Biochemist: The target is a DUF6699 domain-containing protein from Strophariaceae.

Target sequence: MPPDIAQAHLVLSWPLVEYALRKRDSYPLITFDAGFDPRDRKYPVKAKRGYHSTALTREEMDIPVVYSTIIPEMVIVNQKLHLWPIHLKNPNAWHTLRIIDVFRAIYDTYAQPLTPQELSHFGEDYIRRCQPAFAQRCQDSPQFTHIEERRGLLRIDLLRGRRIFKGLVPIPGRPLQWELLFDDGH

Starting minibinder: SDEEKRREITSLAAEIDWLVIDKISKSGSGSILKYFKIIQYLLENLSLDETIKELEKIIEKLESL

Backbone model:
Amino acid sequence: MPPDIAQAHLVLSWPLVEYALRKRDSYPLITFDAGFDPRDRKYPVKAKRGYHSTALTREEMDIPVVYSTIIPEMVIVNQKLHLWPIHLKNPNAWHTLRIIDVFRAIYDTYAQPLTPQELSHFGEDYIRRCQPAFAQRCQDSPQFTHIEERRGLLRIDLLRGRRIFKGLVPIPGRPLQWELLFDDGH
Amino acid sequence: SDEEKRREITSLAAEIDWLVIDKISKSGSGSILKYFKIIQYLLENLSLDETIKELEKIIEKLESL
């Protein structure tokens, strides 16, 4: 752990914090379906505001990922998708990573097709169990259903539909690494 | 322990952000950035115990709106 970061009061900004840590609500206030590009107007990252949910504003998307320091990088890992760590690097010392960069990186990392070697590695039975999630994701992309189907299974399909962002939690002993959690309510 | 205090600070900061969304952000974009900068200042300049106390004061103020 770099000394400066180990001693910084590194606190993630609110859209990235696991919602179970909140004292006020028992339900998620951020909705991000990692099966879809958050840059797409159909599937923006949304916040619940009273009885309505609306897309994050530009100001909210531009909030830095942490409060106390500019960090040189983030590594985000998911237990089930551990083969593909998400790496975000600050392009220079005068910029900070923004929360929108995290949501985009999650999508971009997991929106890659599985290779034939990876398909063989997971095996026929497991890949068959991923097919319903694959089909539903393709159907939910109405403009591109047939195009999306031609891409084949993506890394995100290995979650079998459990792809709603729940938040990031720190990994003990790994100060620039966070565990990505998805809601298993699918 | 310091780790426990950092977790408490994380929870308090998240609550402030939600209160700002609920109470203030409907009216203007500058309020979110203002509180981000305030929290950043506290974390950079105060002890963990002092930061917790200041965050609790901010929450009480926001809840009164």
């Amino acid at each position: 752990m770099p000394p400066d970061i180990a001693q910084a009061h590194l606190v993630l900004s609110w859209p990235l914090v696991e919602y179970a840590l909140r004292k006020r609500d028992s339900y998620p206030l951020i909705t991000f379906d990692a099966g879809f590009d958050p840059r797409d107007r159909k599937y923006p990252v949304k916040a619940k505001r009273g009885y309505h949910s609306t897309a994050l504003t530009r100001e909210e998307m531009d909030i830095p990922v942490v409060y106390s320091t500019i960090i040189p990088e983030m590594v985000i890992v998911n237990q089930k998708l551990h083969l593909w760590p998400i790496h975000l690097k600050n392009p220079n010392a005068w910029h900070t990573l923004r929360i929108i960069d995290v949501f985009r990186a999650i999508y971009d990392t997991y929106a890659q097709p599985l290779t034939p070697q990876e398909l063989s590695h997971f095996g026929e039975d497991y890949i068959r169990r991923c097919q319903p999630a694959f089909a539903q994701r393709c159907q939910d992309s109405p403009q591109f259903t047939h195009i999306e189907e031609r891409r084949g299974l993506l890394r995100i399909d290995l979650l079998r539909g459990r792809r709603i962002f729940k938040g990031l939690v720190p990994i003990p002993g790994r100060p620039l690494q966070w565990e990505l959690l998805f809601d298993d309510g699918h | 322990s310091d780790e426990e205090k950092r977790r408490e600070i994380t929870s308090l900061a998240a609550e402030i952000d939600w209160l700002v969304i609920d109470k203030i952000s409907k009216s203007g974009s500058g309020s979110i950035l203002k509180y981000f900068k305030i929290i950043q200042y506290l974390l950079e300049n105060l002890s963990l115990d002092e930061t917790i106390k200041e965050l609790e004061k901010i929450i009480e103020k926001l809840e009164s709106l």

Structural biologist: All structures here are computed, and every change in binding reflects how a prediction rates the variant's interface, not a measurement.

Biochemist: What do R6N and I21S do in the binder's first helix?

Structural biologist: Predicted binding is essentially unchanged, so the starting design remains the template. R6 only grazes the target, and asparagine makes no consistent contact. I21 rests against target W14. Serine keeps that contact and hydrogen-bonds to target E60 and, through backbone, to R49. Those polar bonds may offset the smaller hydrophobic surface.

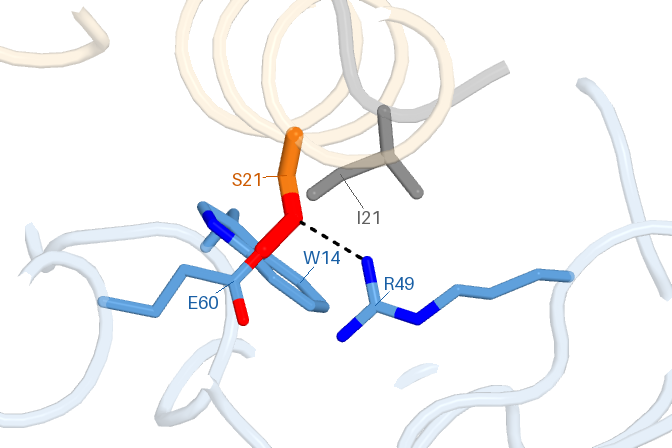
I21S beside target W14, R49 and E60, with the old side chain gray, the new one orange and target residues blue. Only one of the repeated predictions is pictured each time, with dashes for its possible hydrogen bonds; the text goes by what most predictions agree on, which may be fewer bonds.

Biochemist: What about L43N, in the second helix?

Structural biologist: It is predicted to be very harmful. The leucine nestles against target V11, Y67 and S68. Asparagine is similar in size but polar, and probably suits that largely hydrophobic patch poorly. The variant cannot be placed reliably on the target, so this is an inference from the old contacts.

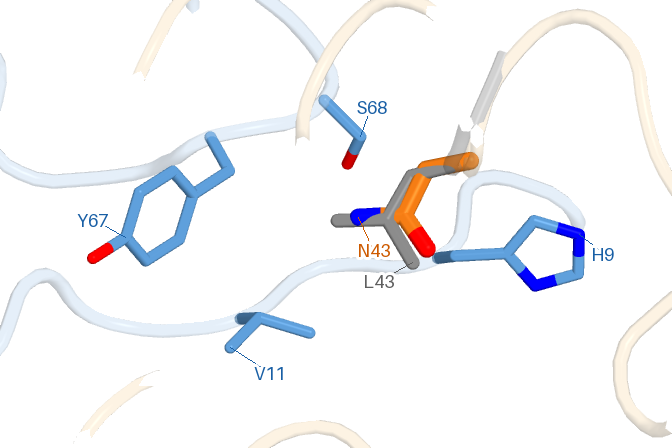
L43N laid onto the template's pose, with target H9, V11, Y67 and S68.

Biochemist: And I32Y, in the same helix?

Structural biologist: Predicted affinity is lower. I32 lies against target E60 and I63, and a long aromatic side chain may not fit where the compact isoleucine does. The variant's position is too uncertain to confirm any clash.

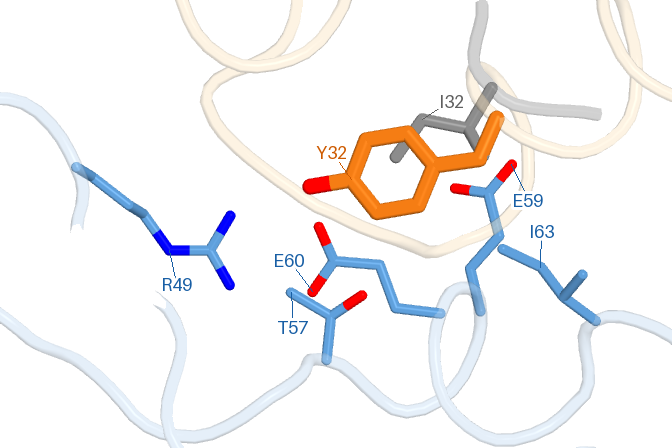
I32Y laid onto the template's pose, near target E59, E60 and I63.

Biochemist: How does E8D fare with L43I?

Structural biologist: The pair reduces predicted binding, leaving no dependable model of the complex. E8, in the first helix, forms a salt bridge with target K23, and aspartate keeps the charge but shortens the reach. Isoleucine at 43 stays hydrophobic but branches closer to the backbone, which could spoil the fit against target V11 and Y67. Either might be responsible.

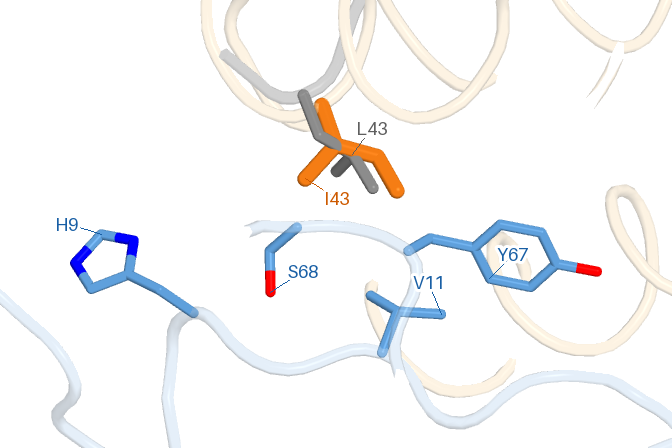
L43I with target H9, V11, Y67 and S68.

Biochemist: What happens with I9V and L43G?

Structural biologist: Together they are predicted to be harmful. I9, from the first helix, and L43 both touch target V11. Valine trims one side chain, while glycine removes the other and tends to destabilize helices. Less cover for V11 is a plausible cause, though the new arrangement is unclear and neither mutation is isolated.

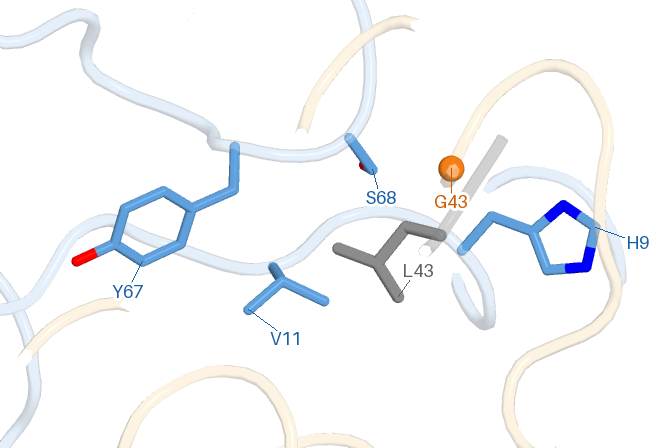
L43G with target H9, V11, Y67 and S68.

Biochemist: And S11D with S29A?

Structural biologist: Predicted affinity drops, and the binder's placement becomes doubtful. S11, in the first helix, hydrogen-bonds to the backbone of target L21, while S29, in a loop, touches target E59. Aspartate adds a charge and normally cannot donate a hydrogen bond as serine can, and alanine lacks the hydroxyl altogether. Either could matter.

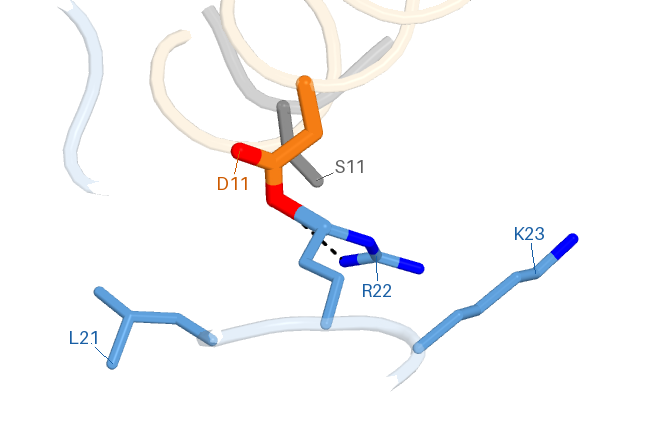
S11D near target L21, R22 and K23.

Biochemist: What does R6M do alongside E44K?

Structural biologist: Predicted binding is reduced, with no trustworthy placement. R6 brushes target A6, A8 and H9, and E44, in the second helix, brushes target S68. One mutation removes a charge and the other reverses one, but such faint contacts don't explain the loss.

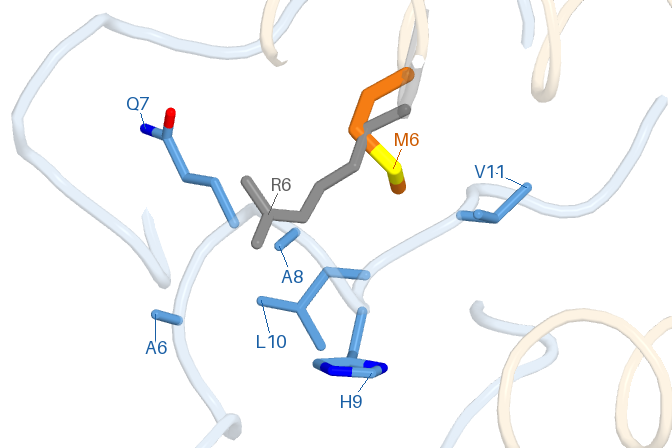
R6M beside the target segment from A6 to V11.

Biochemist: How about L33Y, in the second helix?

Structural biologist: That is predicted to be harmful. L33 makes only glancing contact with target E59. Tyrosine's ring could crowd the interface or the binder itself, but without a reliable model of the variant, the cause stays open.

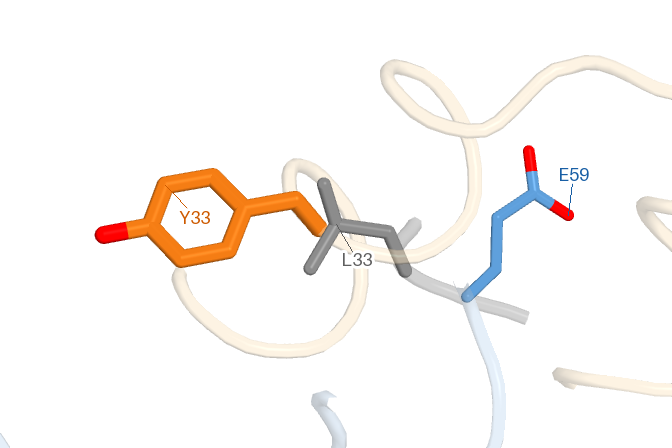
L33Y near target E59.

Biochemist: And E8A by itself?

Structural biologist: Predicted affinity is lower. Alanine cannot form the glutamate's salt bridge to target K23, and the binder no longer has a well-defined position. This suggests that the charge pair helps hold the starting design in place.

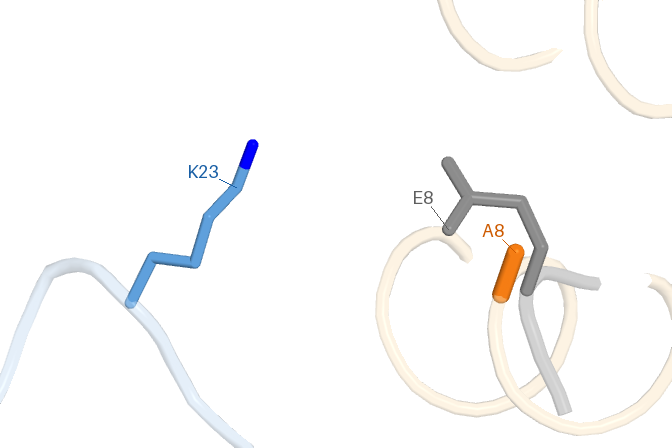
E8A near target K23.

Biochemist: What comes of S11H and D17Q, both in the first helix?

Structural biologist: Predicted binding is improved, and this variant becomes the template. H11 trades serine's bond to target L21 for hydrogen bonds to target Y27 and the E18 backbone, and leans against R22. Q17 keeps aspartate's bond to the backbone of target W14 and loses the one to Y67, but lies against S13, W14 and Y67. A neutral side chain may suit those aromatic neighbors better, though the mutations share the credit. The binder also shifts, bringing its A14 against target W14 and Y27 while its W18 leaves target L29.

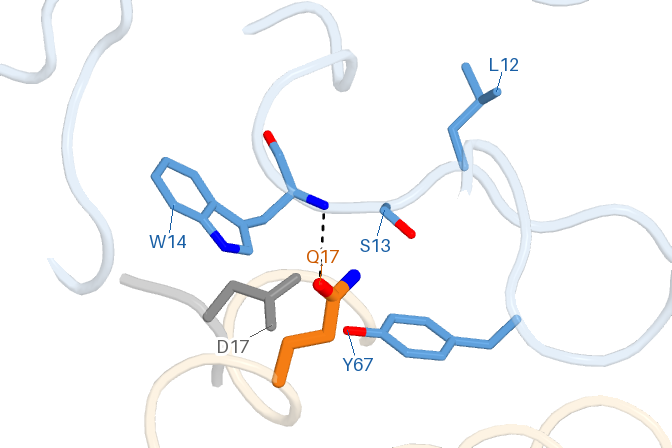
D17Q with target L12, S13, W14 and Y67.

Biochemist: What does I32V do on that template?

Structural biologist: It is predicted to be harmless, with no clear gain, so I32 stays. In the shifted arrangement the isoleucine touches target Y67, and valine does too. The extra carbon seems dispensable here.

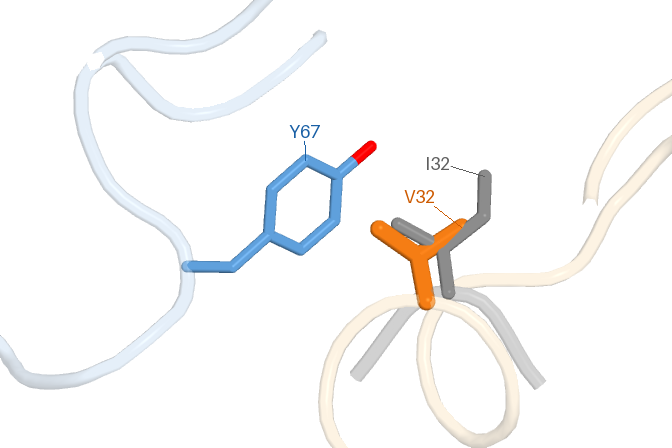
I32V beside target Y67.

Biochemist: And L33I with Q40N, both in the second helix?

Structural biologist: Predicted affinity is higher, and both mutations join the template. L33 skims target Y67 and S68, whereas I33 has no persistent contact. Q40 touches target H9 and hydrogen-bonds to S68, while the shorter N40 merely grazes Y67 and S68. Those local losses don't explain the gain. It may come from elsewhere, as the binder's T10 and L43 gain contact with target V11, and its F36 with target P64.

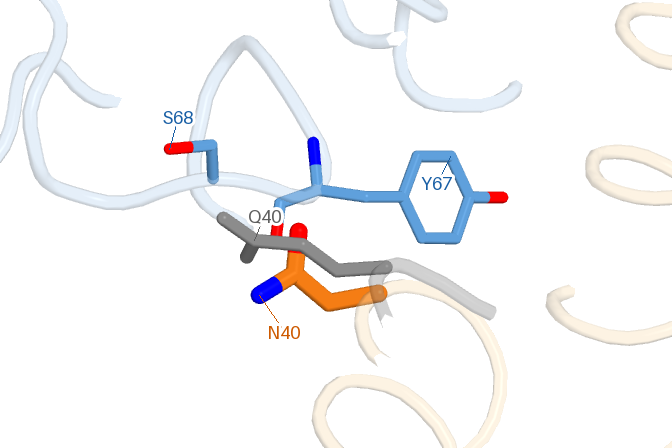
Q40N near target Y67 and S68, with the old binder laid onto the new pose.

Biochemist: What about Q17L?

Structural biologist: Predicted binding is greatly improved, making this the new template. Glutamine hydrogen-bonds to target S13 and the W14 backbone. Leucine gives up those bonds and simply sits against W14, which suggests that hydrophobic contact with the tryptophan is worth more here. The binder shifts again: its I9 meets target V11, its A14 moves from target W14 to V17, and its W18 regains target L29. Its H11 and A13 lose hydrogen bonds to target Y27 and Y67, respectively.

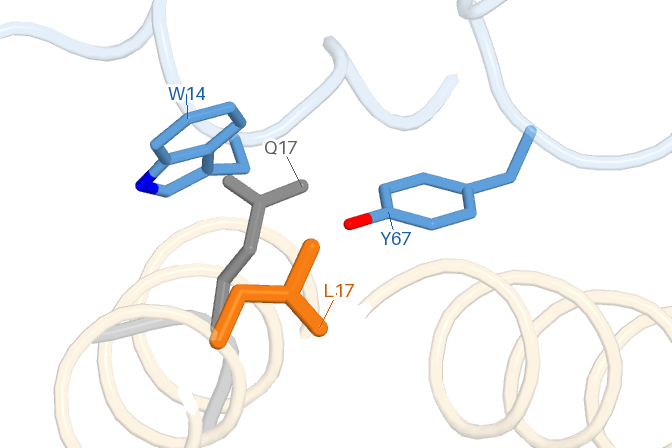
Q17L with target W14 and Y67, with the old binder laid onto the new pose.

Biochemist: How does the neighboring mutation W18Y fare?

Structural biologist: Predicted affinity is much lower. W18 fits among target W14, L29, I30 and A47. Tyrosine keeps L29 and picks up R24 but loses the rest, and the binder's L48 loses target H9. The smaller, more polar ring apparently cannot fill this hydrophobic pocket as tryptophan does.

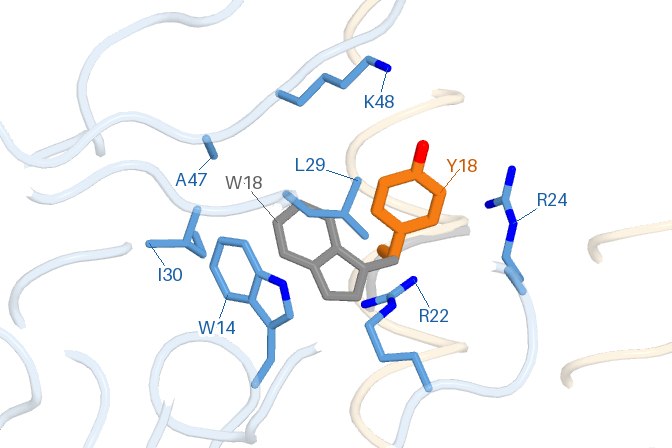
W18Y among target W14, R24, L29, I30 and A47.

Biochemist: And W18Y combined with T10I?

Structural biologist: This is predicted to be very harmful, and the complex cannot be modelled with confidence. T10, in the first helix, touches target V17, and isoleucine replaces its hydroxyl with more hydrocarbon. Since W18Y alone causes a large predicted loss, the pair says little about T10I.

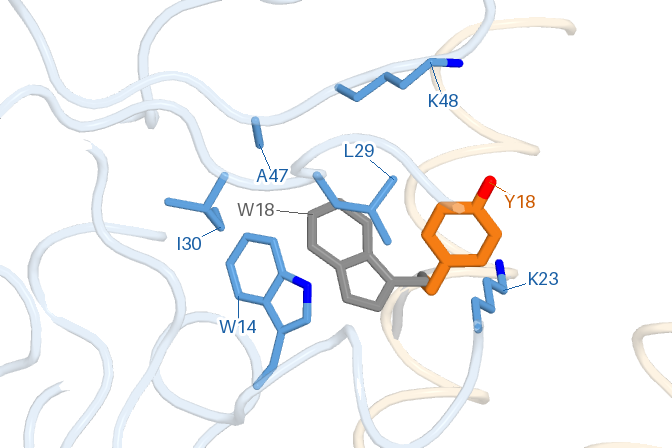
W18Y laid onto the template's pose, with target W14, L29, I30 and A47.

Biochemist: What about T10I with R6Y?

Structural biologist: Predicted binding is sharply reduced. In this template, R6 hydrogen-bonds to the backbone of target A8 and lies along H9. Tyrosine may be unable to reproduce that bond, and isoleucine may crowd target V17. The variant's placement is unreliable, and the two effects cannot be separated.

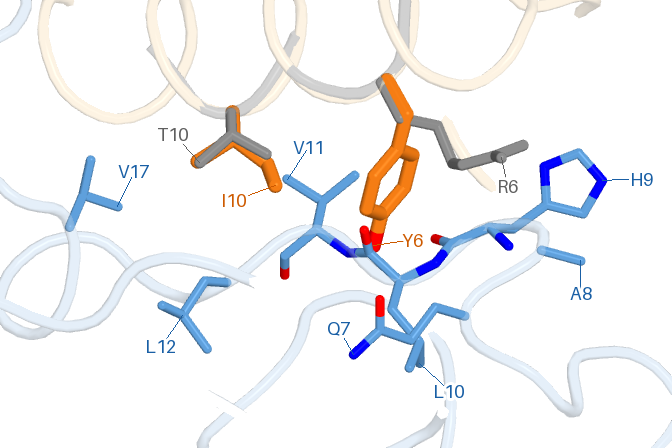
R6Y and T10I laid onto the template's pose, near target A8, H9, V11 and V17.

Biochemist: And L12M with L43N?

Structural biologist: Predicted affinity falls steeply, with no convincing bound arrangement. L12, in the first helix, has no regular target contact, while L43 sits against target V11 and Y67. A polar amide at 43 is the likelier cause, given the large predicted loss from L43N alone in the starting design, though methionine may contribute.

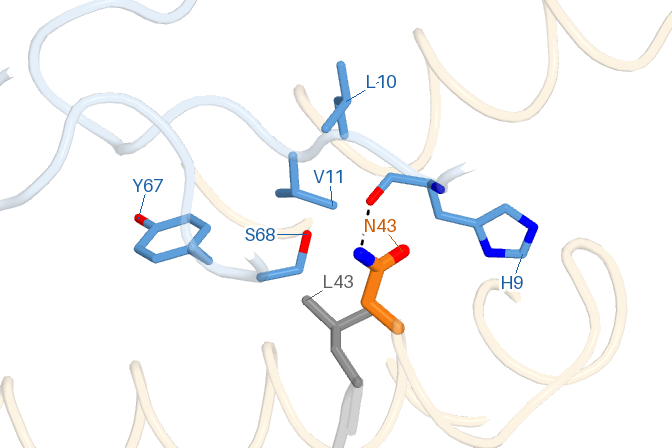
L43N with target H9, V11, Y67 and S68.

Biochemist: Which design is best overall?

Structural biologist: The template carrying S11H, D17L (by way of glutamine), L33I and Q40N. Its predicted binding is far better than the starting design's, and its interface is confidently modelled.

Final sequence: SDEEKRREITHLAAEILWLVIDKISKSGSGSIIKYFKIINYLLENLSLDETIKELEKIIEKLESL

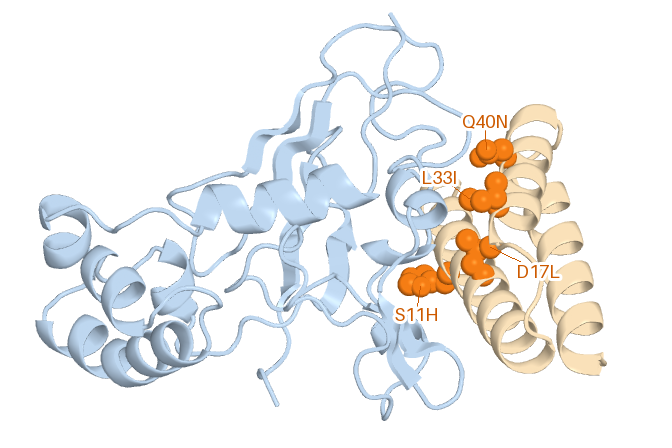
The final complex, with the target pale blue, the binder pale orange and side chains that differ from the start as orange spheres.

Biochemist: So what does this target want from a binder?

Structural biologist: The predictions favor a mostly hydrophobic face spanning two helices. On the first, they favor leucine at 17 against target W14, and tryptophan at 18 among target W14, L29, I30 and A47. The binder's I9 covers target V11, its small T10 and A14 meet target V17, and its H11 rests on target L21.

On the second helix, they favor leucine at 43 against target V11 and Y67. The binder's A13, F36 and I39 also surround Y67, with F36 reaching target I63 and P64. Compact aliphatic side chains suit 32 and 33, which end up against target W14 and E60, and E59 and I63, respectively.

Polar residues add hydrogen bonds: binder R6 to the target's A8 backbone, S31 to target E59, and N40 to the target's S68 backbone. E8 appears to matter in the starting design, although its salt bridge is absent from the final interface.

The predictions argue against asparagine at 43, tyrosine at 18 and, at least in the starting design, tyrosine at 32 or 33 and alanine at 8. Isoleucine or glycine at 43 and isoleucine at 10 are suspect too, but appear only alongside other mutations.